The target is the bacterial nucleoid-associated protein CEE35_06130.

Target sequence: MIPDVSKLLRQFQKIQGEMKKVQEELAKEEVNGSSGGGMVEVTINGKFEVVDVRIEKKLLKGDDAEMLEDLILAAVNSAMSKVQELIKERLGQITGGLQLPGMGIPGLFG

Starting nanobody, numbered sequentially along the chain: DVQLQESGGGLVQAGGSLRLSCAASGSILSFRKVGWWRQAPGKEREFVARIRNAEPISLADSVKGRFTISIDSAENTLALQMNRLKPEDTAVYYCFADLDDRYWGQGTQVTVSS

Backbone model:
Amino acid sequence: MIPDVSKLLRQFQKIQGEMKKVQEELAKEEVNGSSGGGMVEVTINGKFEVVDVRIEKKLLKGDDAEMLEDLILAAVNSAMSKVQELIKERLGQITGGLQLPGMGIPGLFG
Amino acid sequence: DVQLQESGGGLVQAGGSLRLSCAASGSILSFRKVGWWRQAPGKEREFVARIRNAEPISLADSVKGRFTISIDSAENTLALQMNRLKPEDTAVYYCFADLDDRYWGQGTQVTVSS
Repeated sequence: MIPDVSKLLRQFQKIQGEMKKVQEELAKEEVNGSSGGGMVEVTINGKFEVVDVRIEKKLLKGDDAEMLEDLILAAVNSAMSKVQELIKERLGQITGGLQLPGMGIPGLFG
Repeated sequence: DVQLQESGGGLVQAGGSLRLSCAASGSILSFRKVGWWRQAPGKEREFVARIRNAEPISLADSVKGRFTISIDSAENTLALQMNRLKPEDTAVYYCFADLDDRYWGQGTQVTVSS
């Protein structure tokens, strides 16, 4: 008899459905990373796509390529950190609700 | 030539609400981005909220759940609804719009007292 396997499968299917809904919502959300008080901005959506980059024109008048490169790097990392946090919060709400009923087999799920 | 004018700033006690408006000389729906930055005394300017291509919205983490950004296409204005205001929200708030360049309003002061 395998009634516990059927229960586990239904719970996984429910969570997969919830994850698809969250992924669809995340695809519509964007985060704004920036550096230099907004001199460089990077926009990333919840699908990890960079959808916009803006560099303030005053930065392009200088001849300090290293400063521009540093500002771009900082803006990208700022945006990446924010999108990672957004995704963790949404996935944490789904996985935090996952409780497997007592299977009685120690060590099977760790 | 794009002209932006903010309104709705003022003094409010902590926990209160304000609604900022930004009027634009051209159609606000034609801009690639419209939004808000703020600058507190002695600090660098800071991103608050933005609408990109009239639909995707981005909010700074510090204002999520408290601020709402929207476009009123009938009035041709951008709005920022600010709820549960804190003293750290005190700043000059600037409307911006992106087309071929970024255009800024002159700013409106928001002061949140304890």

Nothing here is measured in the lab: structures are predicted, and each effect is judged from the computed interface.

## Variant 1: binder positions 33 and 54

Our model suggests that p.Lys33Thr with p.Ala54Gly greatly hinders recognition of the target. In the starting design, our first reference, Lys33 of CDR1 forms a salt bridge with target Asp52, while Ala54 of CDR2 has no consistent partner. The variant cannot be placed reliably on the target. Short, neutral threonine cannot replace the charge pair, although glycine may also loosen its loop. Neither edit is kept.

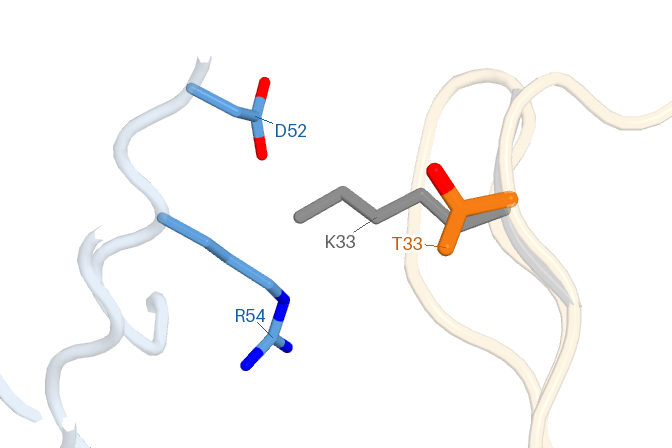
The edit p.Lys33Thr, overlaid on the earlier pose, with the old side chain in gray, the new one in orange and target Asp52 and Arg54 in blue. In every panel, a dashed line is a polar contact in that particular model; the discussion ignores those that don't recur across predictions.

## Variant 2: binder positions 57 and 100

One would expect the variant carrying p.Ile57Leu and p.Asp100Gln to bind more tightly than the reference. Before and after, residue 57 in CDR2 only grazes target Glu30, and residue 100 in CDR3 only grazes target Lys57. Elsewhere, binder Arg50 loses its hydrogen bond to target Thr43, so the contacts do not explain the gain. This variant becomes the reference.

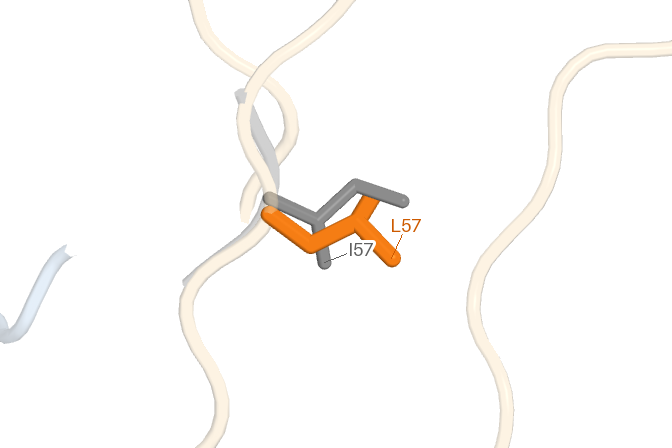
The edit p.Ile57Leu, with no target residue near enough to draw.

## Variant 3: binder positions 52 and 101

With p.Arg52Lys and p.Asp101Ser, the modelled variant seems to bind far less strongly than the reference. Arg52 in CDR2 forms a salt bridge with target Glu30 and lies against target Val51 and Asp52, while Asp101 in CDR3 pairs with target Lys57. No dependable arrangement emerges for the edited complex. Lysine keeps the charge but may lack the reach and flat surface of arginine; serine's share of the loss cannot be separated. The reference stands.

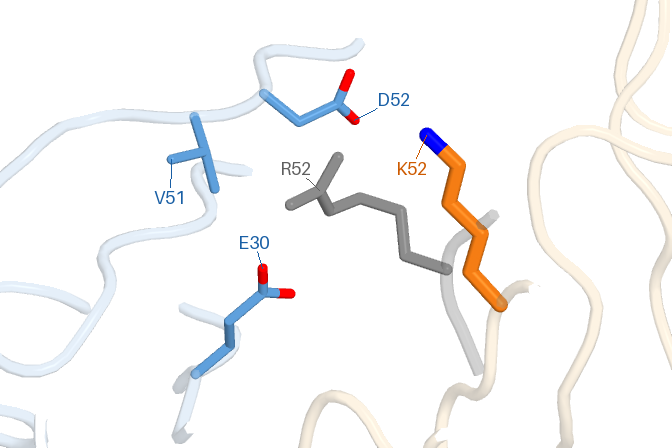
The edit p.Arg52Lys, overlaid on the earlier pose beside target Glu30, Val51 and Asp52.

## Variant 4: binder positions 50 and 102

Following p.Arg50Leu and p.Arg102Glu, the nanobody is predicted to bind much more weakly. In the reference, Arg50 of CDR2 pairs with target Glu30, and Arg102 of CDR3 pairs with target Glu41 while resting against target Arg54 despite their like charges. The variant's position is uncertain, but neither new side chain can form a salt bridge with an acid, and Glu102 may even repel target Glu41. Both edits are dropped.

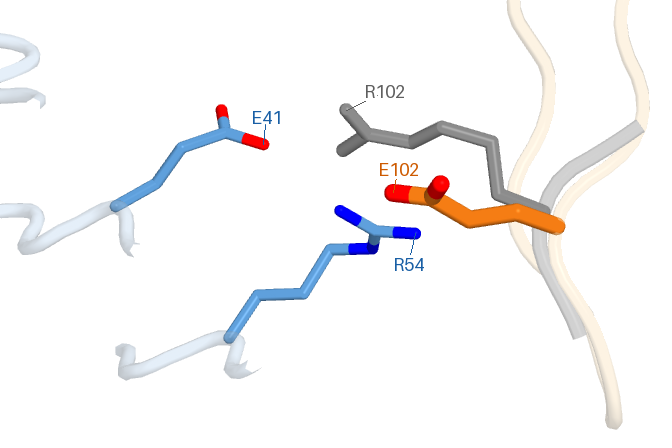
The edit p.Arg102Glu, overlaid on the earlier pose near target Glu41 and Arg54.

## Variant 5: binder positions 33 and 56

Following p.Lys33Arg and p.Pro56Asn, the complex is computed to be more stable. Arg33 preserves the salt bridge to target Asp52, adds a hydrogen bond to the backbone of target Val53 and lies against the similarly charged target Arg54. In CDR2, Asn56 touches target Glu30 as proline does, and Arg50 gains hydrogen bonds to target Asn32 and Thr43. Arginine's branched tip plausibly helps by engaging an acid and the backbone together, though either edit could contribute. Both enter the reference.

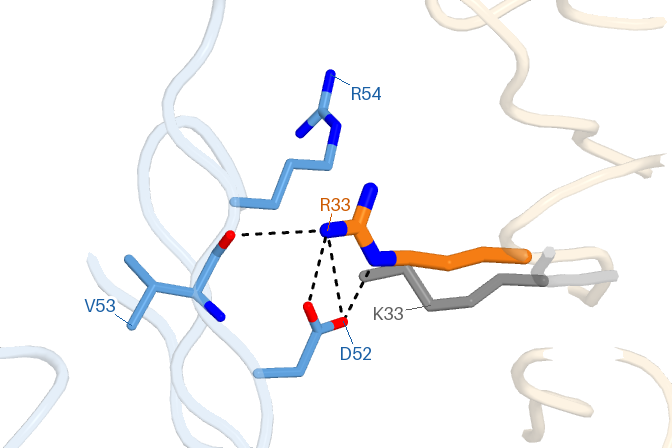
The edit p.Lys33Arg beside target Asp52, Val53 and Arg54.

## Variant 6: binder positions 32 and 58

Together, p.Arg32Tyr and p.Ser58His are expected to lower affinity sharply. In the reference, Arg32 of CDR1 forms a salt bridge with target Asp52, and Ser58 of CDR2 hydrogen-bonds to the target backbone at Glu30 and Asn32. The variant finds no convincing fit. Tyrosine removes a positive charge, and histidine may be too bulky so near the target strand. The reference is unchanged.

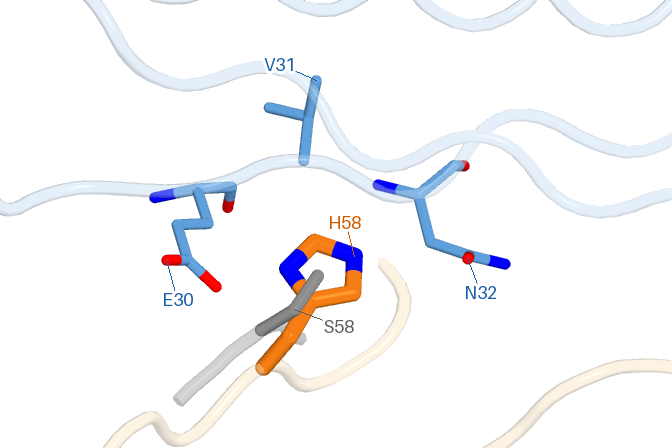
The edit p.Ser58His with target Glu30, Val31 and Asn32.

## Variant 7: binder positions 32 and 58

Our model suggests that p.Arg32Lys with p.Ser58Ala enhances recognition of the target. Lys32 maintains the salt bridge to target Asp52. Ala58 gives up serine's hydrogen bonds and nestles against target Glu30 and Val31, while binder Arg50 loses its bond to target Asn32. Set beside variant 6, this suggests that positive charge at 32 and small size at 58 matter more than the exact residue. Both edits are carried forward.

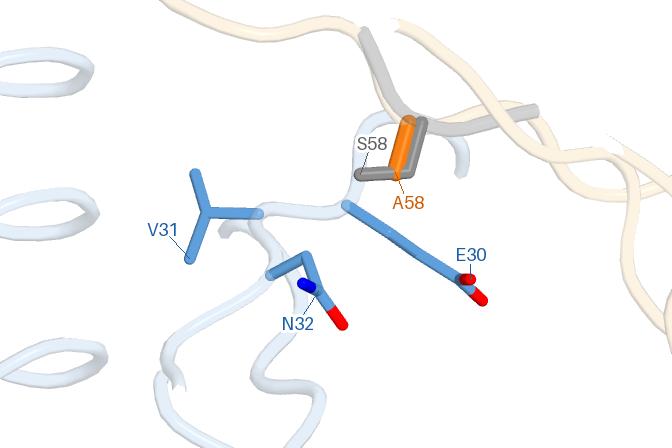
The edit p.Ser58Ala with target Glu30, Val31 and Asn32.

## Variant 8: binder positions 100 and 102

One would expect the variant with p.Gln100Thr and p.Arg102Leu to bind far more weakly than the reference. There, Gln100 makes a backbone hydrogen bond with target Lys57, and Arg102 pairs with target Glu41. The new contacts cannot be assigned with confidence. As in variant 4, losing the charge at binder position 102 is a likely cause, although a second edit accompanies it each time. The reference stays.

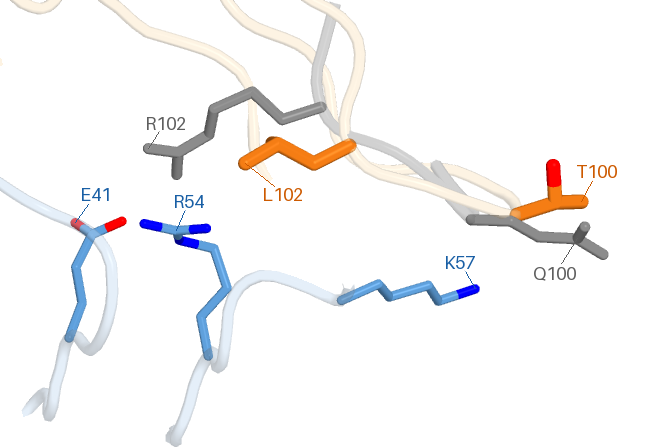
The edits p.Arg102Leu and p.Gln100Thr near target Glu41, Arg54 and Lys57.

## Variant 9: binder positions 52 and 98

The variant carrying p.Arg52Lys and p.Asp98Ser appears, in the prediction, to bind much less strongly than the reference. Asp98 in CDR3 forms a salt bridge with target Arg54, which neutral serine cannot reproduce, and the variant has no well-defined placement. Its shared edit with variant 3 hints that lysine is a poor substitute for binder Arg52 against target Glu30, Val51 and Asp52. Neither edit is retained.

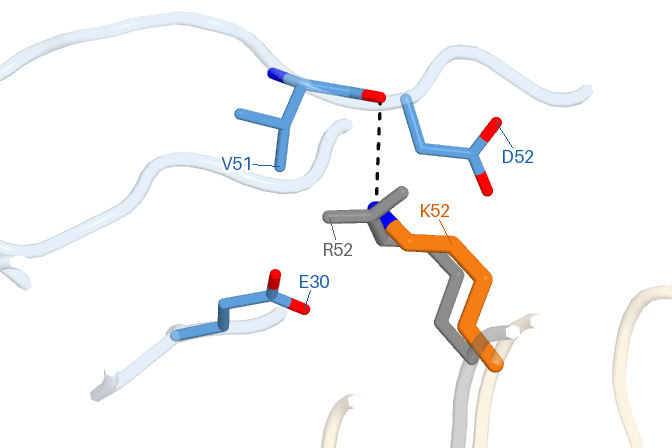
The edit p.Arg52Lys with target Glu30, Val51 and Asp52.

## Variant 10: binder positions 52 and 101

Following p.Arg52Ser and p.Asp101Asn, the modelled complex is far less stable. Ser52 merely brushes target Glu30, without arginine's salt bridge or packing, and Asn101 holds target Lys57 by a hydrogen bond instead of a salt bridge. Binder Asn56 gains a hydrogen bond to target Glu30, but Arg33 lets go of target Val53 and Arg54, and Arg50 of target Thr43. Binder Arg52 may therefore help seat the wider interface. The reference holds.

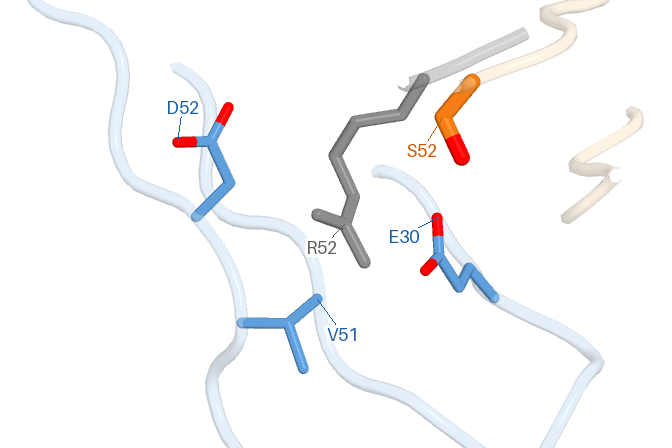
The edit p.Arg52Ser with target Glu30, Val51 and Asp52.

## Variant 11: binder positions 32 and 50

Following p.Lys32Tyr and p.Arg50Gln, the complex is predicted to lose much of its stability. The reference pairs Lys32 with target Asp52, and Arg50 with target Glu30 and Thr43; the variant yields no trustworthy geometry. Tyrosine and glutamine can both donate hydrogen bonds, so polarity alone seems insufficient at one or both of these acid-facing sites. The edits are set aside.

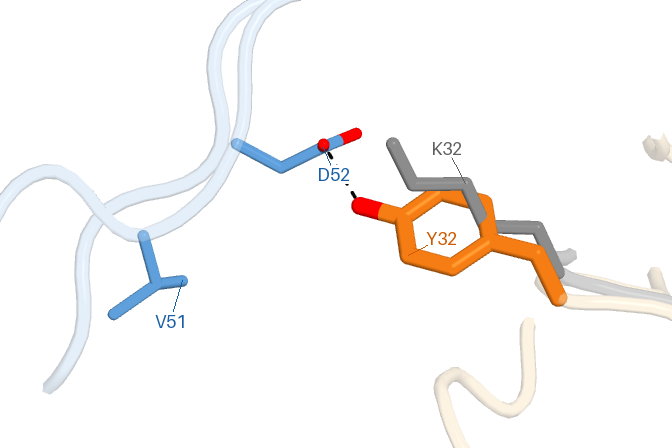
The edit p.Lys32Tyr beside target Val51 and Asp52.

## Variant 12: binder positions 57 and 58

Introducing p.Leu57Gly and p.Ala58Thr is expected to lower affinity. In the current reference, Leu57 shares a backbone-to-backbone hydrogen bond with target Glu30, whereas Gly57 makes no lasting contact. Thr58 still touches target Val31 but leaves Glu30, and binder Arg50 trades its salt bridge with that glutamate for a hydrogen bond to target Asn32. Flexible glycine next to branched threonine may shift this stretch of CDR2. The reference remains.

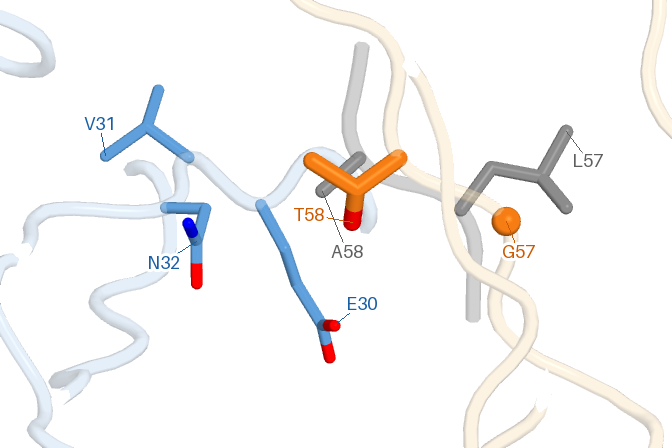
The edits p.Ala58Thr and p.Leu57Gly with target Glu30, Val31 and Asn32.

## Variant 13: binder positions 56 and 58

Our model suggests that p.Asn56Asp with p.Ala58Met severely hinders recognition. Asp56 loses asparagine's contact with target Glu30, perhaps through charge repulsion. Met58 reaches beyond target Glu30 and Val31 to Asn32 and Thr43. Meanwhile, target Asp52 gains a salt bridge with binder Arg52 but loses that with Lys32, and binder Arg50 no longer bonds to target Thr43. Methionine's broader packing may thus crowd a useful neighbor. Neither edit is adopted.

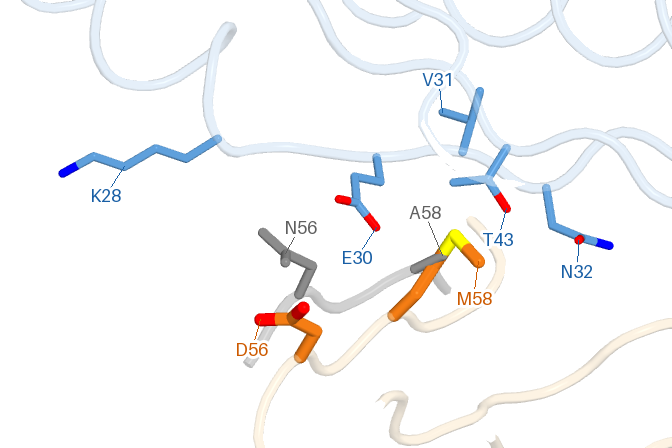
The edits p.Ala58Met and p.Asn56Asp with target Lys28, Glu30, Val31, Asn32 and Thr43.

## Variant 14: binder positions 57 and 100

One would expect the variant with p.Leu57Ile and p.Gln100Asp to bind about as tightly as the reference. Backbone hydrogen bonds with target Glu30 and Lys57 give way to faint contacts. Binder Asp101 loses its salt bridge to target Lys57, while framework Arg45 gains packing against target Gly37. These edits reverse variant 2, so its benefit apparently depends on the surrounding sequence. The reference keeps Leu57 and Gln100.

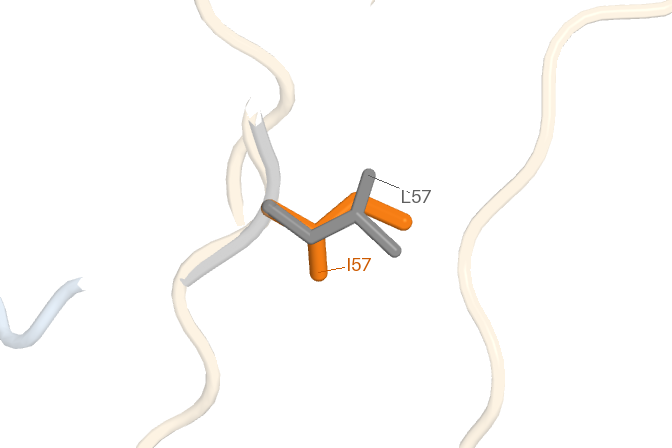
The edit p.Leu57Ile, with no target residue near enough to draw.

## Variant 15: binder positions 52 and 56

With p.Arg52Gln and p.Asn56Asp, the modelled variant seems to bind far less strongly than the reference. Both original residues contact target Glu30, and their replacements leave the binding mode unresolved. Removing a positive charge and adding a negative one beside this glutamate probably turns attraction into repulsion. Both edits are discarded.

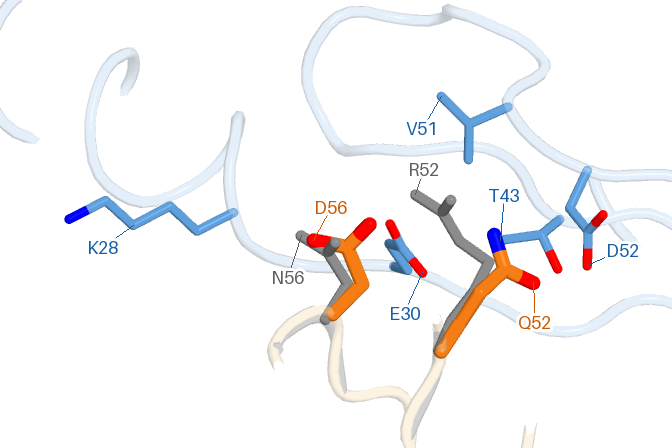
The edits p.Arg52Gln and p.Asn56Asp, overlaid on the earlier pose with target Lys28, Glu30, Thr43, Val51 and Asp52.

## Variant 16: binder positions 56 and 101

Together, p.Asn56His and p.Asp101Trp are expected to leave affinity essentially intact. His56 retains the contact with target Glu30. Trp101 forfeits the salt bridge to target Lys57 but lies against that residue and target Leu60. Binder Asp98 loses its salt bridge to target Arg54, and Gln100 its backbone bond with target Lys57. The broad indole ring may offset these polar losses through packing. The reference is retained.

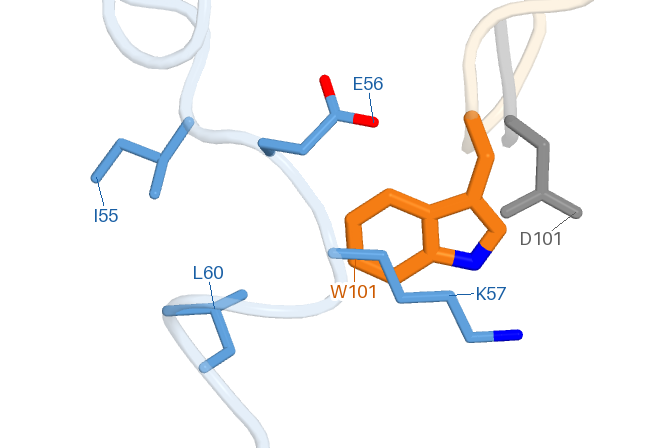
The edit p.Asp101Trp with target Ile55, Glu56, Lys57 and Leu60.

## What the predictions favor

The best design is variant 7, which carries p.Arg32Lys, p.Lys33Arg, p.Pro56Asn, p.Ile57Leu, p.Ser58Ala and p.Asp100Gln. It is predicted to bind far better than the starting nanobody, with moderate confidence in the modelled interface.

Final sequence: DVQLQESGGGLVQAGGSLRLSCAASGSILSFKRVGWWRQAPGKEREFVARIRNAENLALADSVKGRFTISIDSAENTLALQMNRLKPEDTAVYYCFADLQDRYWGQGTQVTVSS

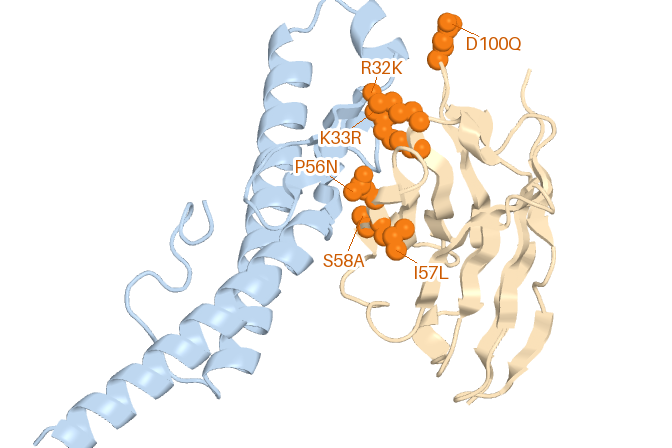
The final complex, with the target in pale blue, the binder in pale orange and side chains that differ from the start as orange spheres.

The predictions favor a binder that meets the acids of the target's strands with long, positive side chains: Lys32 and Arg33 at target Asp52, Arg50 and Arg52 at target Glu30, and Arg102 at target Glu41. Binder Asp98 supplies the opposite pairing with target Arg54. The unedited framework completes the surface, with Trp37 against target Gly37, Gly38 and Glu41, Arg45 at the backbone of target Gly37, and Phe47 against target Asn32.

Near target Glu30, the favored binder has a small residue at 58, an uncharged one at 56, and leucine or isoleucine at 57. Its positions 100 and 101 appear more accommodating. Because the edits always come in pairs, these individual preferences remain inferences. The predictions argue against bulk at binder position 58, glycine at 57, an acid at 56, replacing Arg52 even with lysine, and, most consistently, removing the positive charges that face the target's acids.